The surface this binder covers is mostly helical, with hydrophobic side chains lying among charged ones and loops adding further charges. It belongs to a nuclear transport factor 2 family protein from Hyphomicrobiales.

Target sequence: MAKSTETITDANRTLMQQIFAGLAQGDGALLFESMTDDVRWRIIGTTNWSKTYEGKQAILRDMIGEVRAILAERIRLVPQRFIADGELVAVEARGDSVTKAGVPYRNEYCMVFRIVGDQIAEVTEYNDTQLIVTVFEDRATLKAGQ

Starting minibinder, 64 residues: MTEEDRRSDRRTLEEALAYLRQLVEEGVVEEGGERYYDYLDTLLEIAEVKAARERARRAARRAA

Backbone model:
Amino acid sequence: MAKSTETITDANRTLMQQIFAGLAQGDGALLFESMTDDVRWRIIGTTNWSKTYEGKQAILRDMIGEVRAILAERIRLVPQRFIADGELVAVEARGDSVTKAGVPYRNEYCMVFRIVGDQIAEVTEYNDTQLIVTVFEDRATLKAGQ
Amino acid sequence: MTEEDRRSDRRTLEEALAYLRQLVEEGVVEEGGERYYDYLDTLLEIAEVKAARERARRAARRAA
């Protein structure tokens, strides 16, 4: 018997609530473990981070690892609202972090998760791209383009 | 904690360490450097969550 849309919606909302309970404390392990091997994570915009990371290993290597190298401590992602409908859960969240150089990085997010079974298959991350450029790219990227 | 749990936990840990070795071989990190330990900490945290979930799934199957 296929599960109802309401049952699937409730399960997916609960999974994301559990994941963000960890992320609010800087613990991303459940997020990572909940991804499929071939997950796709797209960050919107045209910044240096604005790409689709394909695969769980690419996310660990090229997203999580790079964030860990730049920030002084693990980023905390504090959820504000969960909007669930079937396979999709949109999470509004605020970031709380500071770079190793002491620059605050407090982005605002809407992350849309597509969940199949009990695993995340896709993420689309909407954020403040101007903040990314200001905090991470304002000198090196502009000068390298010359 | 069962022997199956212990074997599964060992396999999960070995997979995490193997991935870290792969990162060193690919030149992503230098063994013993700061980034190496950042990745090690992250991989061990993930391994703990994975191991706990696998143990929970086996326990649920035994109770069913």

Nothing here is measured: the structures and all changes in binding are computed predictions. Each design edits the parent, meaning the best binder so far, and is compared with it.

## Design 1: position 26

In the binder's first helix, Glu26 forms a salt bridge with target Arg61. What does Glu26→Lys do?

Result: Predicted affinity is much lower, and the model cannot place the binder reliably. Reversing the charge probably turns attraction to Arg61 into repulsion. The edit is dropped.

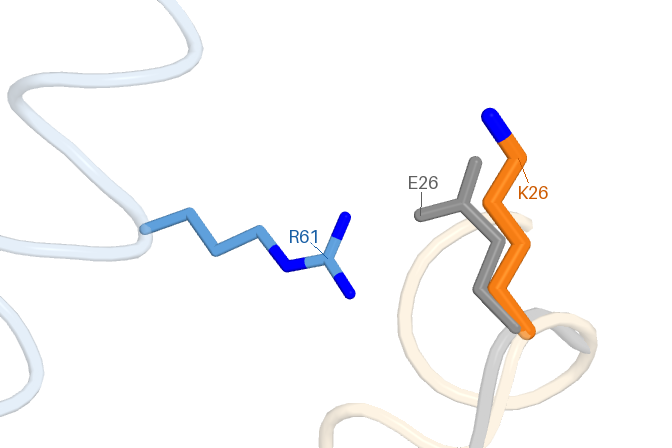
Glu26→Lys overlaid on the parent's pose near target Arg61, with the old side chain gray, the new one orange and target residues blue. In every panel, a dashed line is a polar contact in that particular model; the text follows the consensus of the predictions, so the two can differ.

## Design 2: positions 35 and 39

In the second helix, Arg35 pairs with target Glu66 and touches Ala69, while Tyr39 lies against target Arg61 and Gly65 and hydrogen-bonds to Arg61's backbone. How do Arg35→Trp and Tyr39→His fare together?

Result: This is a far poorer predicted binder, with no trustworthy pose. Losing either the charge pair or the tyrosine's fit could be responsible. Neither edit stays.

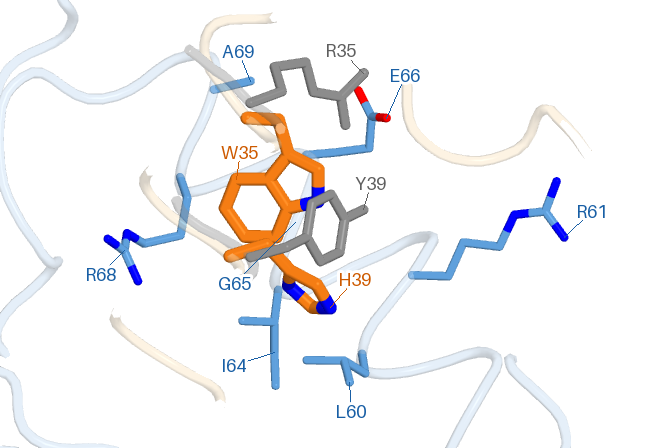
Arg35→Trp and Tyr39→His overlaid on the parent's pose, near target Arg61, Gly65, Glu66 and Ala69.

## Design 3: position 50

Lys50, later in the second helix, rests against target Glu33. What follows from Lys50→Arg?

Result: Predicted affinity is essentially unchanged. Arginine keeps the contact and adds a salt bridge to Glu33, perhaps worth little because water competes for both charges. Lysine stays.

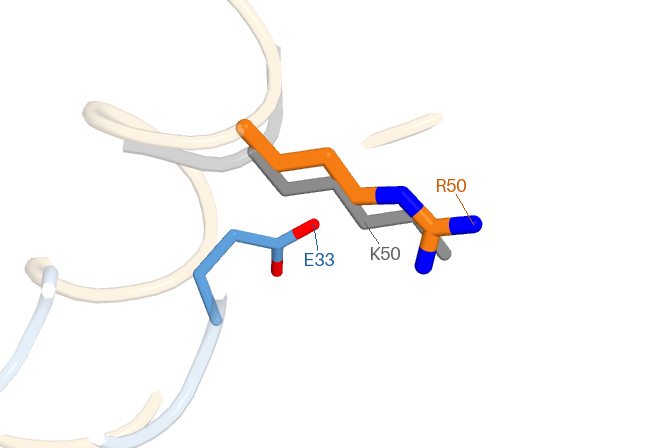
Lys50→Arg beside target Glu33.

## Design 4: position 53

One turn along, Arg53 makes a salt bridge with target Asp118. How does Arg53→Ile compare?

Result: The two perform about equally in silico. Isoleucine only grazes target Leu30 and Glu33, while binder Leu23 gains contact with target Arg61. The Asp118 bridge seems dispensable here, but the parent is retained.

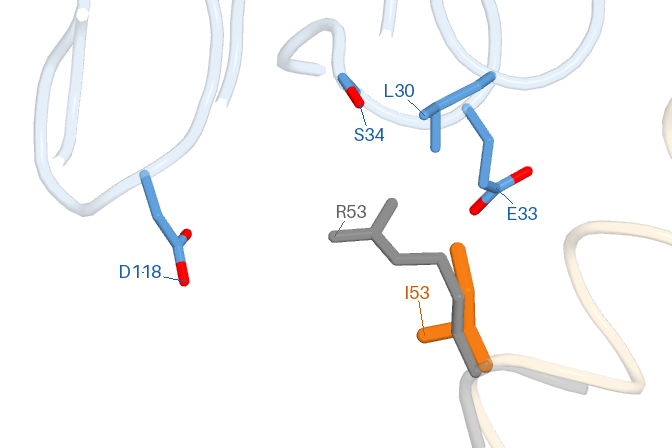
Arg53→Ile with target Leu30, Glu33 and Asp118.

## Design 5: position 46

Ile46, midway along the second helix, nestles against target Ala29 and Phe32. What happens with Ile46→Lys?

Result: The design is expected to be a much weaker binder, and its placement is uncertain. A charge on this hydrophobic patch would likely lose water without finding a partner. Isoleucine remains.

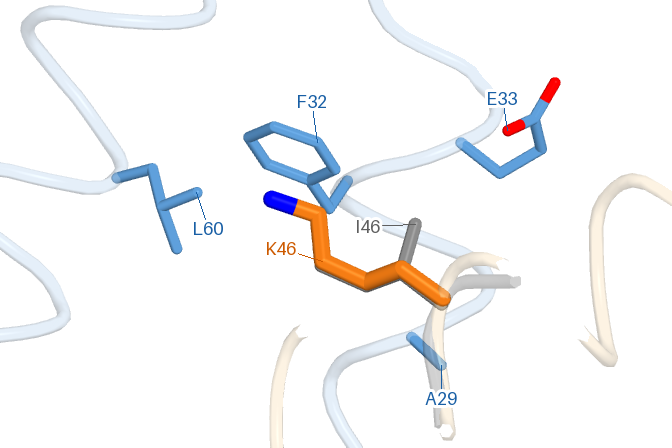
Ile46→Lys overlaid on the parent's pose near target Ala29 and Phe32.

## Design 6: position 38

Asp38, in the second helix, forms a salt bridge with target Arg68. What comes of Asp38→Asn?

Result: Predicted affinity is much higher. Asparagine hydrogen-bonds to Arg68 and lies against it, and binder Asp41 gains a salt bridge to target Arg74. A neutral amide may be cheaper to bury while still satisfying the arginine. This design becomes the parent.

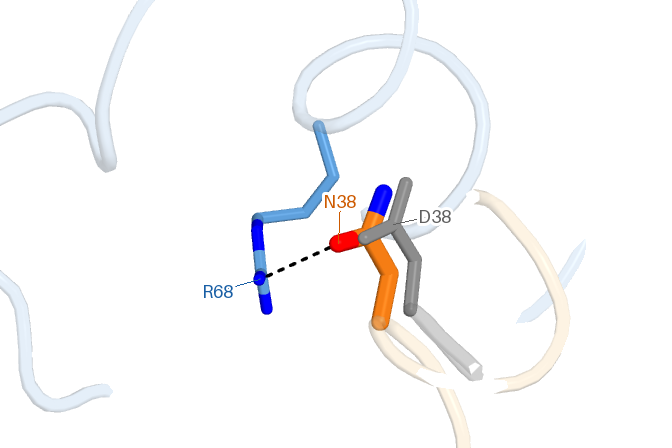
Asp38→Asn beside target Arg68.

## Design 7: position 19

In this parent, first-helix Tyr19 contacts target Gln57 and Leu60 and hydrogen-bonds to Gln57. What is the effect of Tyr19→Phe?

Result: It underperforms in silico. The ring keeps its packing but loses the hydrogen bond. Elsewhere, binder Leu43 settles against target Leu60, and binder Arg53 loses a hydrogen bond to target Glu33's backbone. Those lost bonds may explain the decline in this setting. The edit is not adopted.

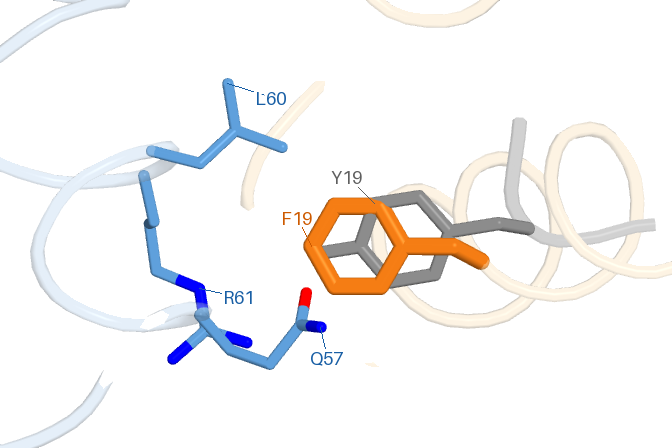
Tyr19→Phe with target Gln57 and Leu60.

## Design 8: position 43

Leu43, in the second helix, only brushes target Leu60. How does Leu43→Arg fare?

Result: A far poorer predicted binder emerges, without a dependable pose. Despite the light contact, a long charged chain probably fits badly beside Leu60, or disturbs the binder's own packing. Leucine stays.

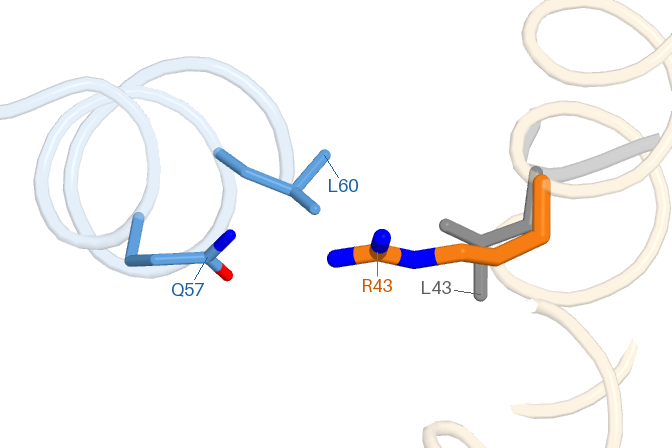
Leu43→Arg overlaid on the parent's pose near target Gln57 and Leu60.

## Design 9: position 39

Tyr39 still lies along target Arg61 and bonds to its backbone. What does Tyr39→His do alone?

Result: Predicted affinity is far lower, and the edit is discarded. Histidine makes only faint contact with target Leu60, Arg61 and Gly65, apparently too short to reproduce tyrosine's packing and hydrogen bond. It could therefore account for Design 2, although that had a different parent.

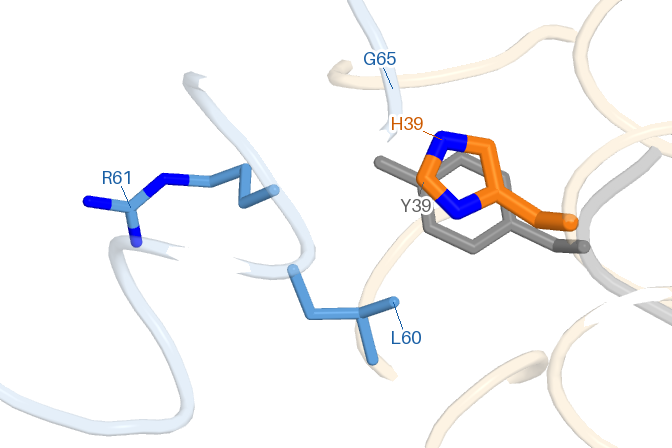
Tyr39→His with target Leu60, Arg61 and Gly65.

## Design 10: position 35

Arg35 retains its salt bridge to target Glu66. What about Arg35→Ile?

Result: Much weaker binding is expected, and no reliable pose is found. Isoleucine, like the earlier tryptophan, cannot pair with glutamate, which suggests that the positive charge matters. Arginine is kept.

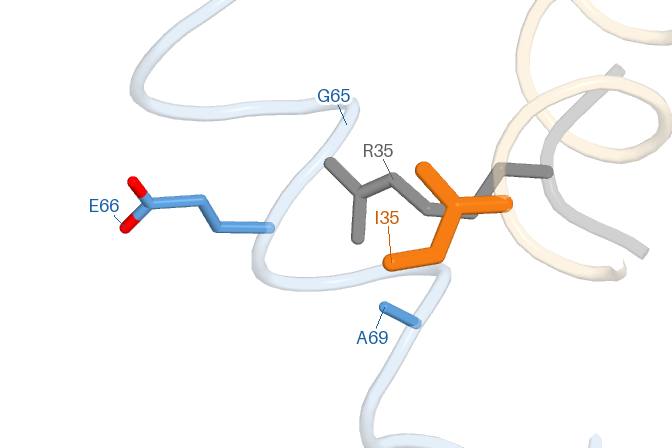
Arg35→Ile near target Gly65, Glu66 and Ala69.

## Design 11: position 45

Second-helix Glu45 pairs with target Arg74 but also sits near the like charge of target Asp27. Where does Glu45→Ile lead?

Result: The design underperforms badly in silico, leaving its pose in doubt. The Arg74 bridge is probably worth more than relief from Asp27. Glutamate remains.

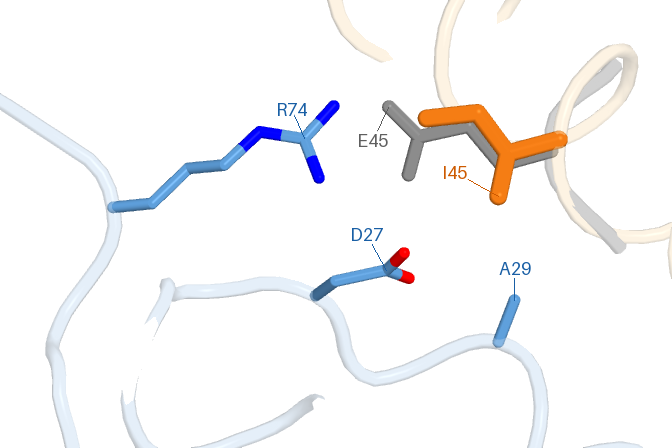
Glu45→Ile overlaid on the parent's pose near target Asp27 and Arg74.

## Design 12: position 53

In the current parent, Arg53 leans on target Leu30 and hydrogen-bonds to Glu33's backbone. What does Arg53→Ser bring?

Result: Predicted affinity is much lower, with no convincing placement. Serine is probably too small to supply either contact. Isoleucine's earlier tolerance may reflect its bulk or the different parent. Arginine stays.

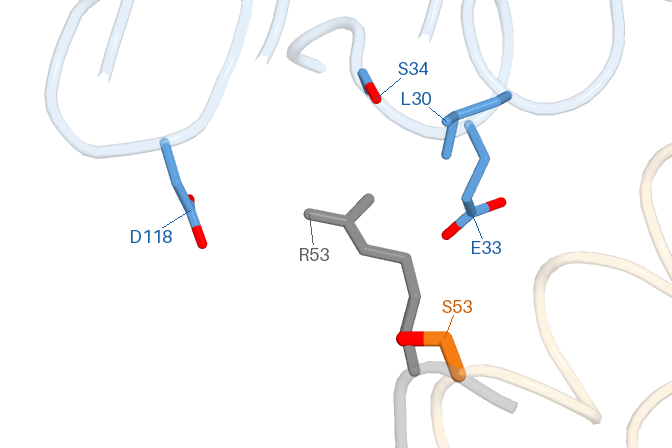
Arg53→Ser near target Leu30, Glu33 and Asp118.

## Design 13: positions 50 and 53

Lys50 and Arg53 both meet target Glu33, and Arg53 also touches Leu30. How do Lys50→Leu and Arg53→Leu work together?

Result: The pair gives a far poorer predicted binder that the model cannot confidently position. Removing both positive charges beside Glu33 may be costly, though neither edit can be singled out. Both are dropped.

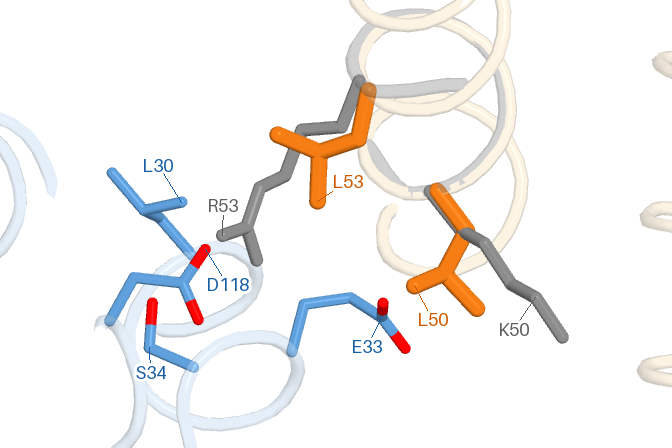
Lys50→Leu and Arg53→Leu overlaid on the parent's pose near target Leu30 and Glu33.

## Design 14: positions 23 and 39

First-helix Leu23 and second-helix Tyr39 both press on target Arg61, with Tyr39 also bonding to its backbone. What follows from Leu23→Thr and Tyr39→Leu?

Result: This is expected to be a much weaker binder, and its pose is unresolved. Smaller side chains plausibly leave Arg61 poorly covered, and leucine has no hydroxyl for the backbone bond. Their shares of the loss are unknown, and neither is kept.

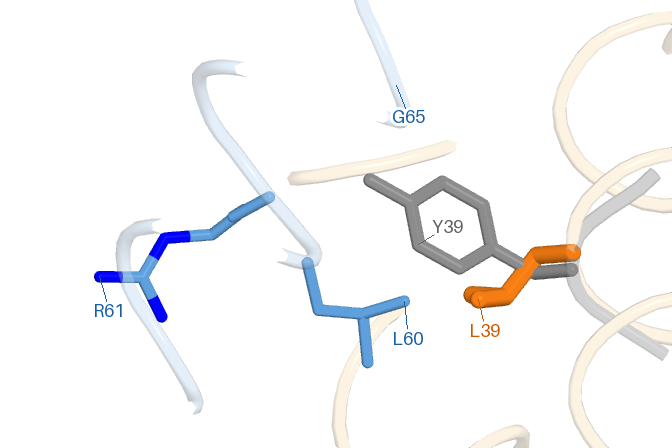
Tyr39→Leu near target Leu60, Arg61 and Gly65.

## Design 15: position 42

Thr42, in the second helix, hydrogen-bonds to target Arg68. How does Thr42→Asp compare?

Result: It outperforms the parent in silico and replaces it. Aspartate forms salt bridges with target Arg68 and Arg74, while binder Asp41 loses its bridge to Arg74. An acid seems better placed here, within reach of both arginines, than at position 38.

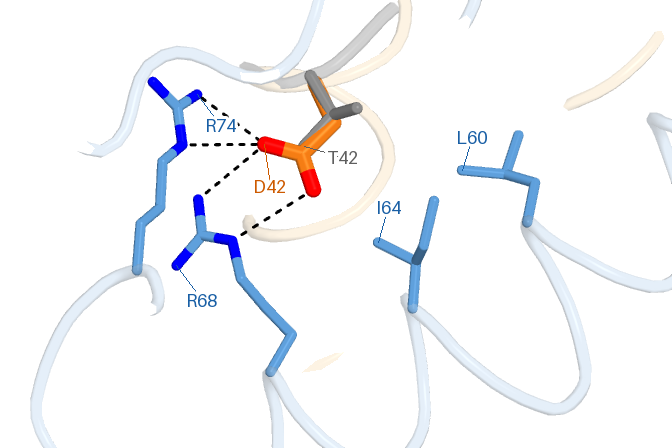
Thr42→Asp with target Arg68 and Arg74.

## Design 16: positions 19 and 29

Tyr19 contacts target Gln57 and Leu60 and hydrogen-bonds to Gln57, while the binder's loop residue Val29 has no lasting target contact. What do Tyr19→Phe and Val29→Ala do together?

Result: Predicted affinity is higher, and both edits are carried forward. Phenylalanine keeps the packing without the hydrogen bond, the new alanine makes no persistent target contact, and binder Asn38 loses a hydrogen bond to target Arg68. These contacts do not explain the gain. Tyr19→Phe alone was a poorer predicted binder, but before Asp42 arrived, so neither edit can claim the credit.

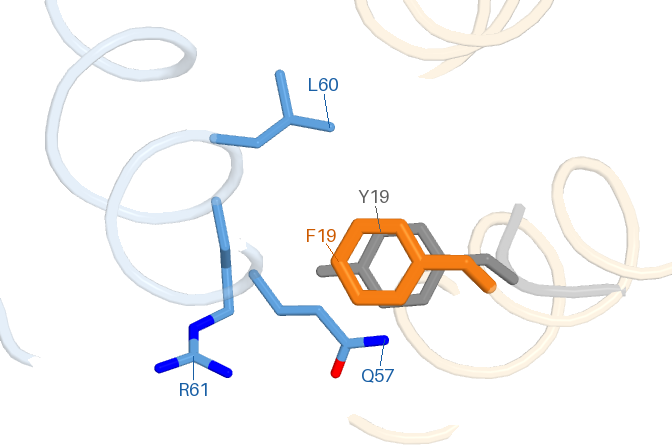
Tyr19→Phe with target Gln57, Leu60 and Arg61.

## What the target wants

Design 16 is the best overall, carrying Tyr19→Phe, Val29→Ala, Asp38→Asn and Thr42→Asp. It is a far better predicted binder than the start, with a confidently modelled interface.

Final sequence: MTEEDRRSDRRTLEEALAFLRQLVEEGVAEEGGERYYNYLDDLLEIAEVKAARERARRAARRAA

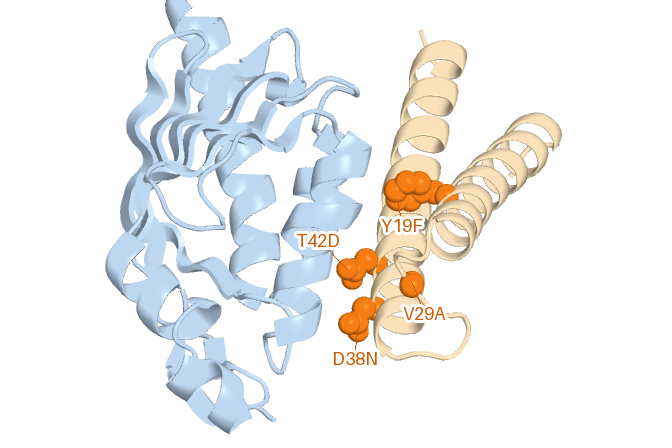
The final complex, with the target pale blue, the binder pale orange and side chains that differ from the start as orange spheres.

The predictions favor an interface carried mainly by the binder's second helix. They favor hydrophobic Ile46 against target Ala29 and Phe32, and Leu43 against target Leu60. Around target Arg61, they favor Tyr39 with its backbone hydrogen bond, with binder Leu23 and Val28 alongside. Position 19 supplies an aromatic ring beside target Gln57 and Leu60, with the choice of ring apparently depending on context.

Among polar positions, the predictions favor Arg35 facing target Glu66, neutral Asn38 against target Arg68, and acidic Asp42 and Glu45 toward target Arg74, with Asp42 also reaching Arg68. Near target Glu33, they favor lysine or arginine at 50 and a sizeable side chain at 53, with arginine the safest choice.

They disfavor lysine at 26, positive charges at 43 or 46, shorter replacements for Tyr39, isoleucine at 35 or 45, serine at 53, and leucines at both 50 and 53. An added salt bridge alone does not guarantee higher predicted affinity.